Recognition of ribosomal protein uL24 by a designed nanobody

The target was large ribosomal subunit protein uL24 from Borreliella burgdorferi: MKTKLKIGDSVKILSGKDRGRIGKIASINRKKNKVIVESCNMVKKVIKARTPQEKGRIIDKEAAIDISNVMIFVKGTSSRLGIRFENNEKIRYLKKNGQRI

The starting design was a nanobody of 124 residues: EVQLLESGGGEVQPGGSLRLSCAASGFTISSSRLSWYRQAPGKQREWVSTIDKDGSINYAESVKGRFTISRDNAKNTLYLQMSSLRAEDTAVYYCATRMLDGDFGDFEGFIPYWGQGTLVTVKP

This is the structural model for those sequences.
Amino acid sequence: MKTKLKIGDSVKILSGKDRGRIGKIASINRKKNKVIVESCNMVKKVIKARTPQEKGRIIDKEAAIDISNVMIFVKGTSSRLGIRFENNEKIRYLKKNGQRI
Amino acid sequence: EVQLLESGGGEVQPGGSLRLSCAASGFTISSSRLSWYRQAPGKQREWVSTIDKDGSINYAESVKGRFTISRDNAKNTLYLQMSSLRAEDTAVYYCATRMLDGDFGDFEGFIPYWGQGTLVTVKP
Repeated sequence: MKTKLKIGDSVKILSGKDRGRIGKIASINRKKNKVIVESCNMVKKVIKARTPQEKGRIIDKEAAIDISNVMIFVKGTSSRLGIRFENNEKIRYLKKNGQRI
Repeated sequence: EVQLLESGGGEVQPGGSLRLSCAASGFTISSSRLSWYRQAPGKQREWVSTIDKDGSINYAESVKGRFTISRDNAKNTLYLQMSSLRAEDTAVYYCATRMLDGDFGDFEGFIPYWGQGTLVTVKP
């Protein structure tokens, strides 16, 4: 288990066409180190026609992003995450400023 | 397969009204969180409104009092009634939901699903 990111975290996209965008993590693949960030890394998906009279459609869908290309974003700050113990509880914090998440 | 199909967009004058529909298939909307989003040219897609599984409704501040989200469980259709339309409401409107989706294998959480969108143009 390598990432400290959780579903619902706000992240900043670090590379590609969405560089600088802020989005929320919708899902995580911890085995392959991928995330789905809502409304980010949108690609076109073709939906096949269901009947001969119906034309196929093109929709947008989020493609997975490697975790190395996102960074947590809290209150205007992006930072690497750290882990520490407070009162026998494991907590996440921003390494940049020590802010607990 | 989960699909969302928006309709009802068009051109209107300022102050006008439109009703958008989103026909859902592959799932039952009464047990799902459903949302409307919109995307103006050159802008990021922005949240408009959500109706949750328990019937709770929320709106973005910019549309509160002018837009009404609703659903018809018998028709498996989500609606957005828009009134008092303004030029800044011009956008492609998208219906959205979130599902656990086995297509991605070992993903935890929800996979977002979007329709193709319907264009709303409010003329100056």

Every structure and every verdict on binding here came from prediction, not measurement. Residues are numbered sequentially along each chain, not by an antibody scheme.

The nanobody's CDR3 loop lay along a target strand, with the backbones of binder Glu108 and Phe110 hydrogen-bonded to those of target Ile28 and Ala26. Glu108 also formed a salt bridge with target Arg30. Binder Phe107 rested on target Ser27, Ile28, Asn29, Lys34 and Ile36, and binder Pro112 on target Ala26 and Glu62. From the framework, Gln3, Tyr37 and Trp114 hydrogen-bonded to target Arg57, Glu38 and Glu62, respectively, while Arg45 paired with target Asp60.

Trial 1. With M99L, D106G and F107W, predicted binding fell sharply. In CDR3, Met99 had made no lasting contact, Asp106 had grazed target Ile28, Asn29 and Lys31, and Phe107 had been well packed. The mutant had no reliable pose, so the loss could not be traced to one mutation.

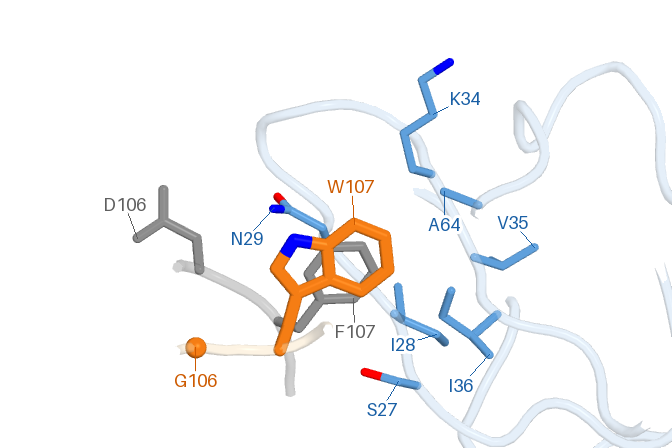
F107W and D106G near target Ser27, Ile28, Asn29 and Ile36, with old side chains gray, new ones orange and target residues blue. Each close-up shows one of several predicted models, with close polar atoms joined by dashes; the text follows the consensus of the predictions, so the two can differ.

Trial 2. The D106G and F107W form of the binder was predicted to grip far less tightly than the starting design. Keeping binder Met99 did not restore a credible pose. The pair alone was therefore damaging in this loop, although the contacts did not show why.

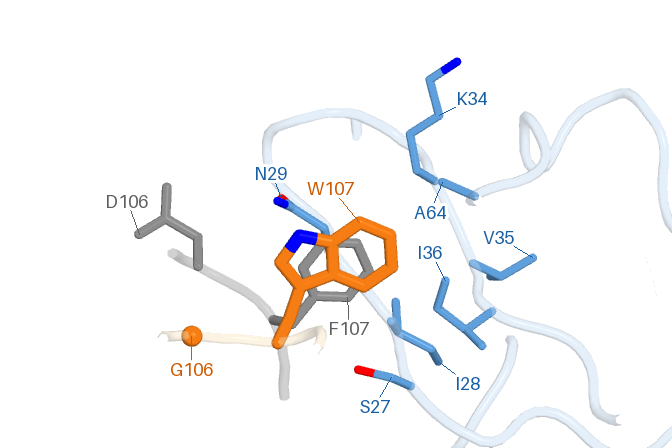
F107W and D106G near target Ser27 to Asn29 and Lys34 to Ile36.

Trial 3. As for D106Y, E108I and G109W, modelled binding ended up far worse, with no dependable pose. Isoleucine could not preserve the salt bridge from binder Glu108 to target Arg30. Tryptophan may also have crowded the strand where binder Gly109 had skimmed target Ala26 and Ser27.

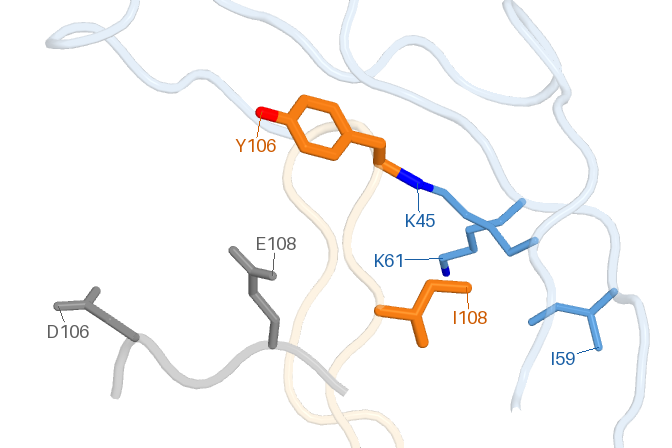
E108I and D106Y with target Lys45, Ile59 and Lys61, the old binder overlaid on the new pose.

Trial 4. Calculations indicated that F104P, F107W and F110Y favored complex formation, and this became the best design so far. Binder Trp107 kept the phenylalanine's contacts and spread its larger ring onto target Val35 and Ala64. Binder Tyr110 retained the backbone pairing with target Ala26, packed against Ala26 and Glu38, and added hydrogen bonds to Glu38 and Ser27. Position 104 made no stable contact before or after. Broader packing and the new hydroxyl plausibly helped, but no mutation was isolated.

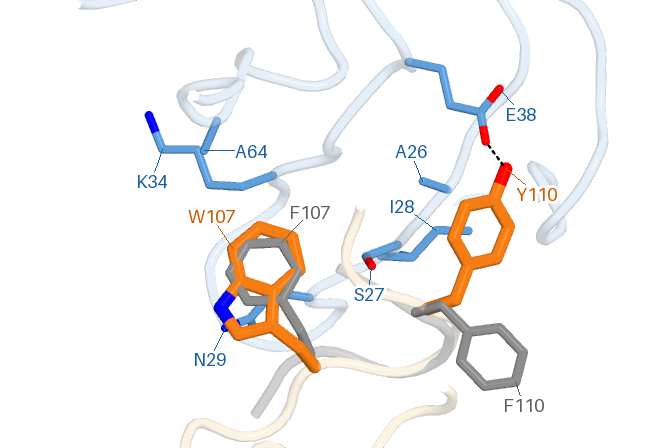
F107W and F110Y with target Ala26 to Asn29, Lys34, Glu38 and Ala64.

Trial 5. G105Q and I111Q sent predicted binding steeply downward from the best design so far, leaving no convincing pose. Binder Gly105 had made a backbone hydrogen bond to target Asn29, while binder Ile111 had brushed target Ser27 and Lys61. Glycine may have allowed a loop shape that glutamine resisted.

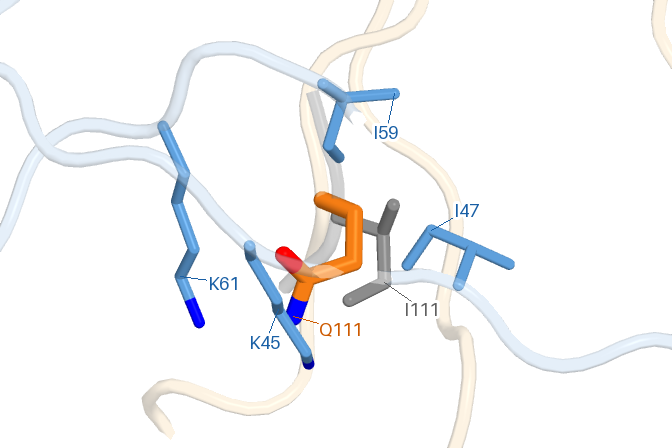
I111Q with target Lys45, Ile47, Ile59 and Lys61, the old binder overlaid on the new pose.

Trial 6. The W107P and G109L form was expected to hold the target far more weakly, and its placement was uncertain. Proline removed the binder's broad ring from the target surface around Ile28 and Ile36, and leucine added bulk beside the paired backbones. Either could have dislodged the loop.

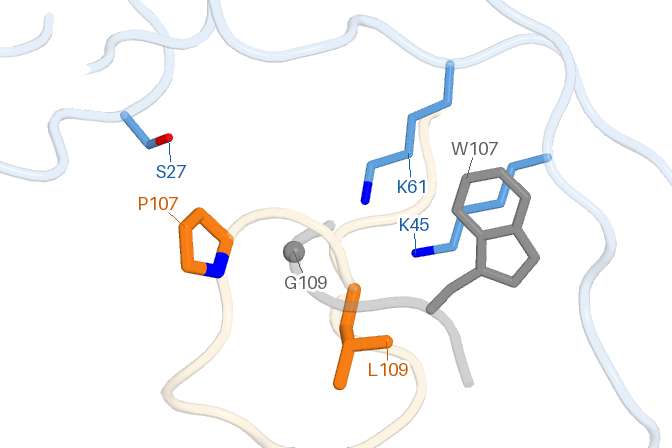
W107P and G109L with target Ser27, Lys45 and Lys61, the old binder overlaid on the new pose.

Trial 7. As for D101Y and D106G, predicted binding ended up slightly better, and both were kept. Binder position 101 stayed out of steady contact. Binder Asp106, by then salt-bridged to target Lys31, gave way to a glycine that only grazed target Ile28, Asn29 and Arg30, so the contacts did not explain the gain. Gly106 and Trp107, damaging together in trial 2, were now tolerated, suggesting that the surrounding loop mattered.

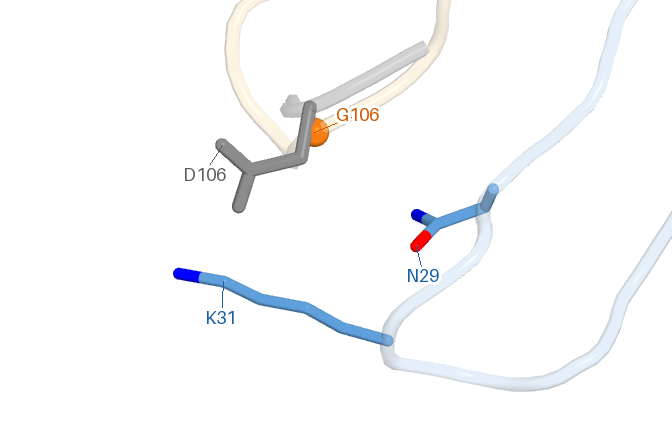
D106G beside target Asn29 and Lys31.

Trial 8. Calculations indicated that G105D and Y110L strongly disfavored complex formation, and no trustworthy pose emerged. Binder Tyr110 had lain against target Ile7, Ala26 and Glu38, and leucine offered neither its ring nor its hydroxyl. Replacing binder Gly105 may also have disturbed the backbone bond to target Asn29.

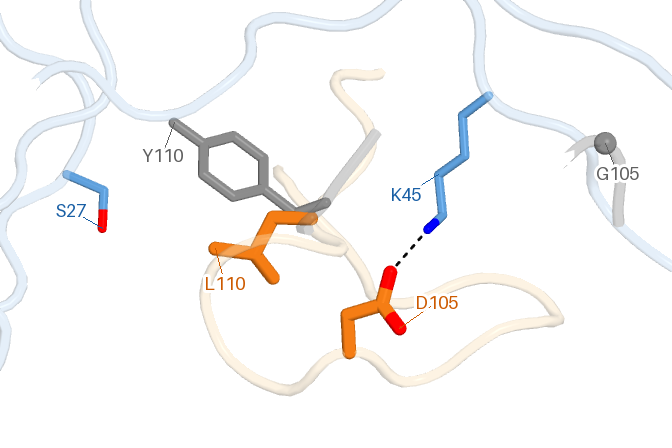
Y110L and G105D with target Ser27 and Lys45, the old binder overlaid on the new pose.

Trial 9. With I29F, N58D and Y101I, predicted binding hardly moved, and none was kept. Binder positions 29 in CDR1 and 58 in CDR2 made no lasting contact, while Ile101 just reached target Ser27. Framework contacts around target Arg57 rearranged without evident benefit.

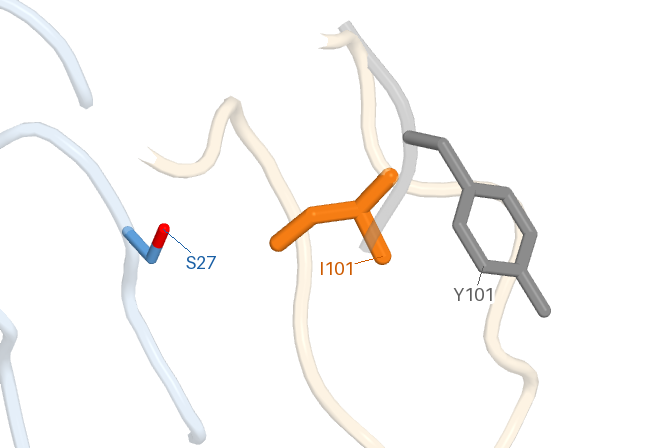
Y101I beside target Ser27.

Trial 10. The W107Y and Y110K form was predicted to grip less tightly. The smaller ring of binder Tyr107 no longer covered target Ser27, Val35 or Ala64. Binder Lys110 kept the backbone pairing with target Ala26 but lost the tyrosine's other contacts and, despite its charge, formed no salt bridge with target Glu38. Reduced packing was the likely cost.

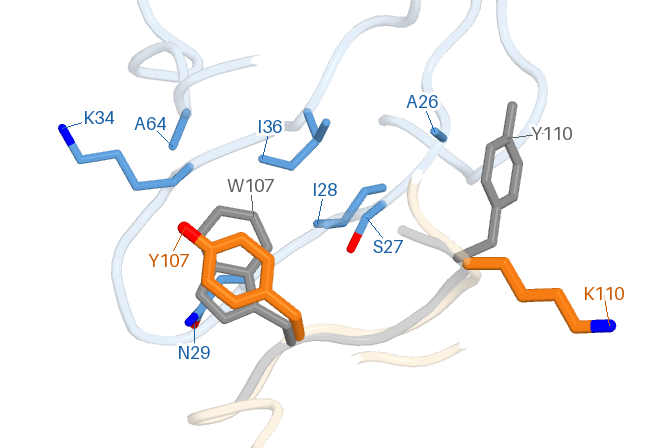
W107Y and Y110K with target Ala26 to Asn29, Lys34, Ile36 and Ala64.

Trial 11. As for L34M, Y110K and P112D, computed binding ended up far worse, without a reliable pose. Binder Leu34 had made no steady contact, but Pro112 had rested on target Ala26 and Glu62. Beyond the loss of binder Tyr110, an aspartate near that glutamate may have introduced charge repulsion.

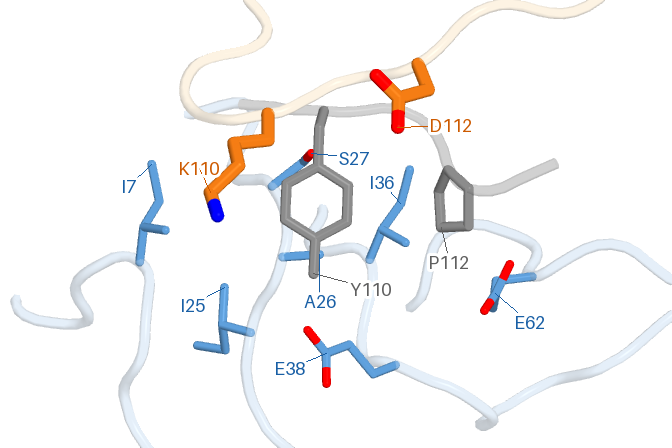
Y110K and P112D with target Ile7, Ala26, Ile36, Glu38 and Glu62.

Trial 12. Calculations indicated that L34M, D52S and N58D were roughly neutral toward complex formation, and they were not retained. None of these CDR1 and CDR2 positions engaged the target before or after, and small contact changes elsewhere apparently balanced out.

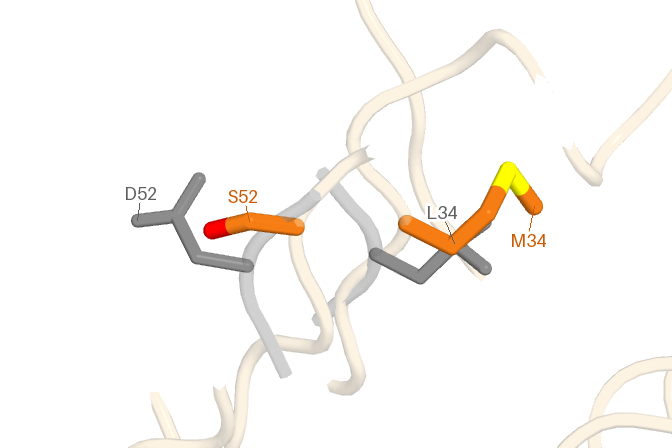
L34M and D52S, with no target residue close enough to draw.

Trial 13. G106S and E108W lowered predicted binding greatly and left the pose unresolved. Binder Glu108 had packed against target Ile28 and paired with target Arg30. As in trial 3, losing its negative charge was a plausible cause, though the accompanying mutation could have contributed.

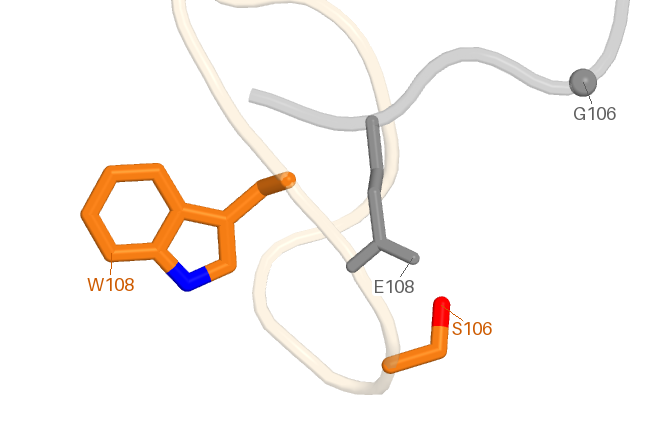
E108W and G106S, the old binder overlaid on the new pose, with no target residue close enough to draw.

Trial 14. The Y101I and G102T form was predicted to grip more tightly and became the best design so far. Binder Ile101 lightly touched target Ser27, Thr102 made no stable contact, and binder Tyr110 lost its packing against target Ile7. These contacts did not explain the gain. Y101I had been part of a neutral set in trial 9, so Thr102 may have helped shape the loop, but it was never tested alone.

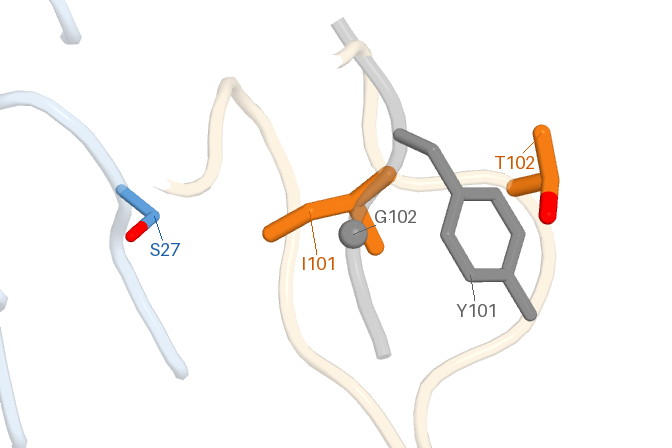
Y101I and G102T with target Ser27.

Trial 15. As for I57T and N58S, the binder was expected to bind about as well as before, and neither was adopted. Both CDR2 positions remained off the interface. Binder Tyr110 regained target Ile7, while binder Gly105 and Gln116 lost contacts with target Asn29 and Arg57.

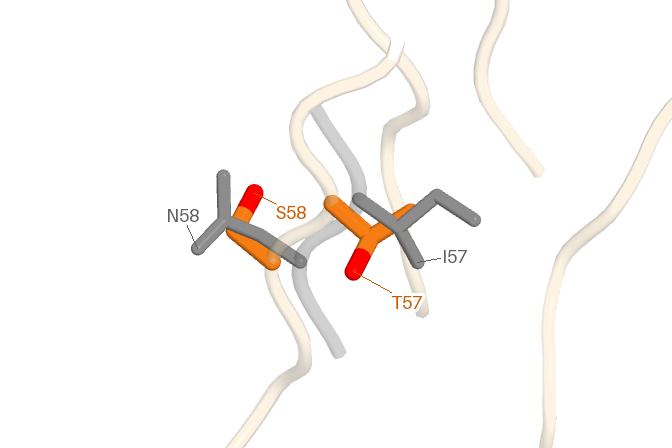
I57T and N58S, with no target residue close enough to draw.

Trial 16. Calculations indicated that N58S, I111F and P112I made little difference to complex formation, and they were not carried forward. Binder Phe111 gained packing against target Ile36. Binder Ile112 kept target Glu62 and reached Glu38, but lost the proline's contacts with target Ala26, Ile36 and Lys61. Gains and losses may have cancelled.

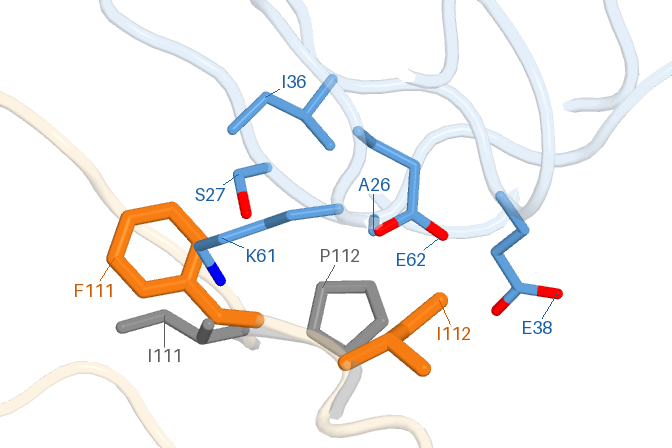
P112I and I111F with target Ala26, Ile36, Glu38, Lys61 and Glu62.

The best design overall came from trial 14. It differed from the start by D101I, G102T, F104P, D106G, F107W and F110Y, all in CDR3. It was predicted to bind far better than the starting design, with moderate confidence in the modelled interface.

Its sequence was: EVQLLESGGGEVQPGGSLRLSCAASGFTISSSRLSWYRQAPGKQREWVSTIDKDGSINYAESVKGRFTISRDNAKNTLYLQMSSLRAEDTAVYYCATRMLITDPGGWEGYIPYWGQGTLVTVKP

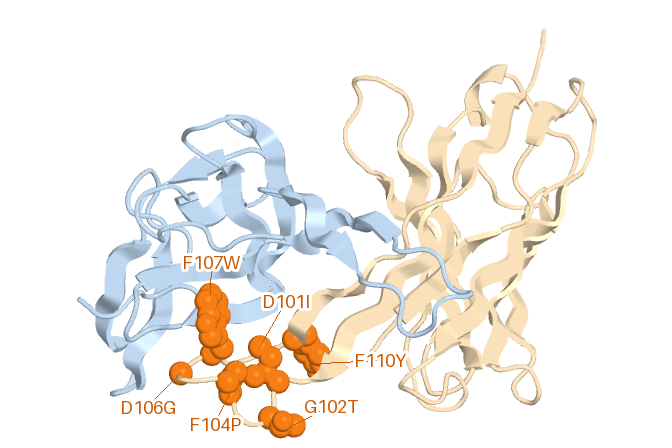
The final complex, with the target pale blue, the binder pale orange and side chains that differ from the start as orange spheres.

Against this target, the predictions favored a CDR3 whose backbone paired with target Ala26 and Ile28, supported by framework contacts to target Arg57, Asp60 and Glu62. The preferred binder side chains were a broad tryptophan at 107, an acidic residue at 108 facing target Arg30, and tyrosine at 110, although only that tyrosine's backbone bonds persisted in the final model. Position 112 accommodated proline or, alongside Phe111, isoleucine, suggesting a preference for nonpolar residues.

The predictions disfavored designs that replaced binder Gly105 or Gly109, removed the charge at 108, shrank the ring at 107, lost the ring at 110 or put an acid at 112. Each of these came with other mutations, so the individual preferences remain inferences. Mutations confined to CDR1 and CDR2 changed little, whereas CDR3 residues with little direct contact appeared to matter, perhaps by shaping the loop.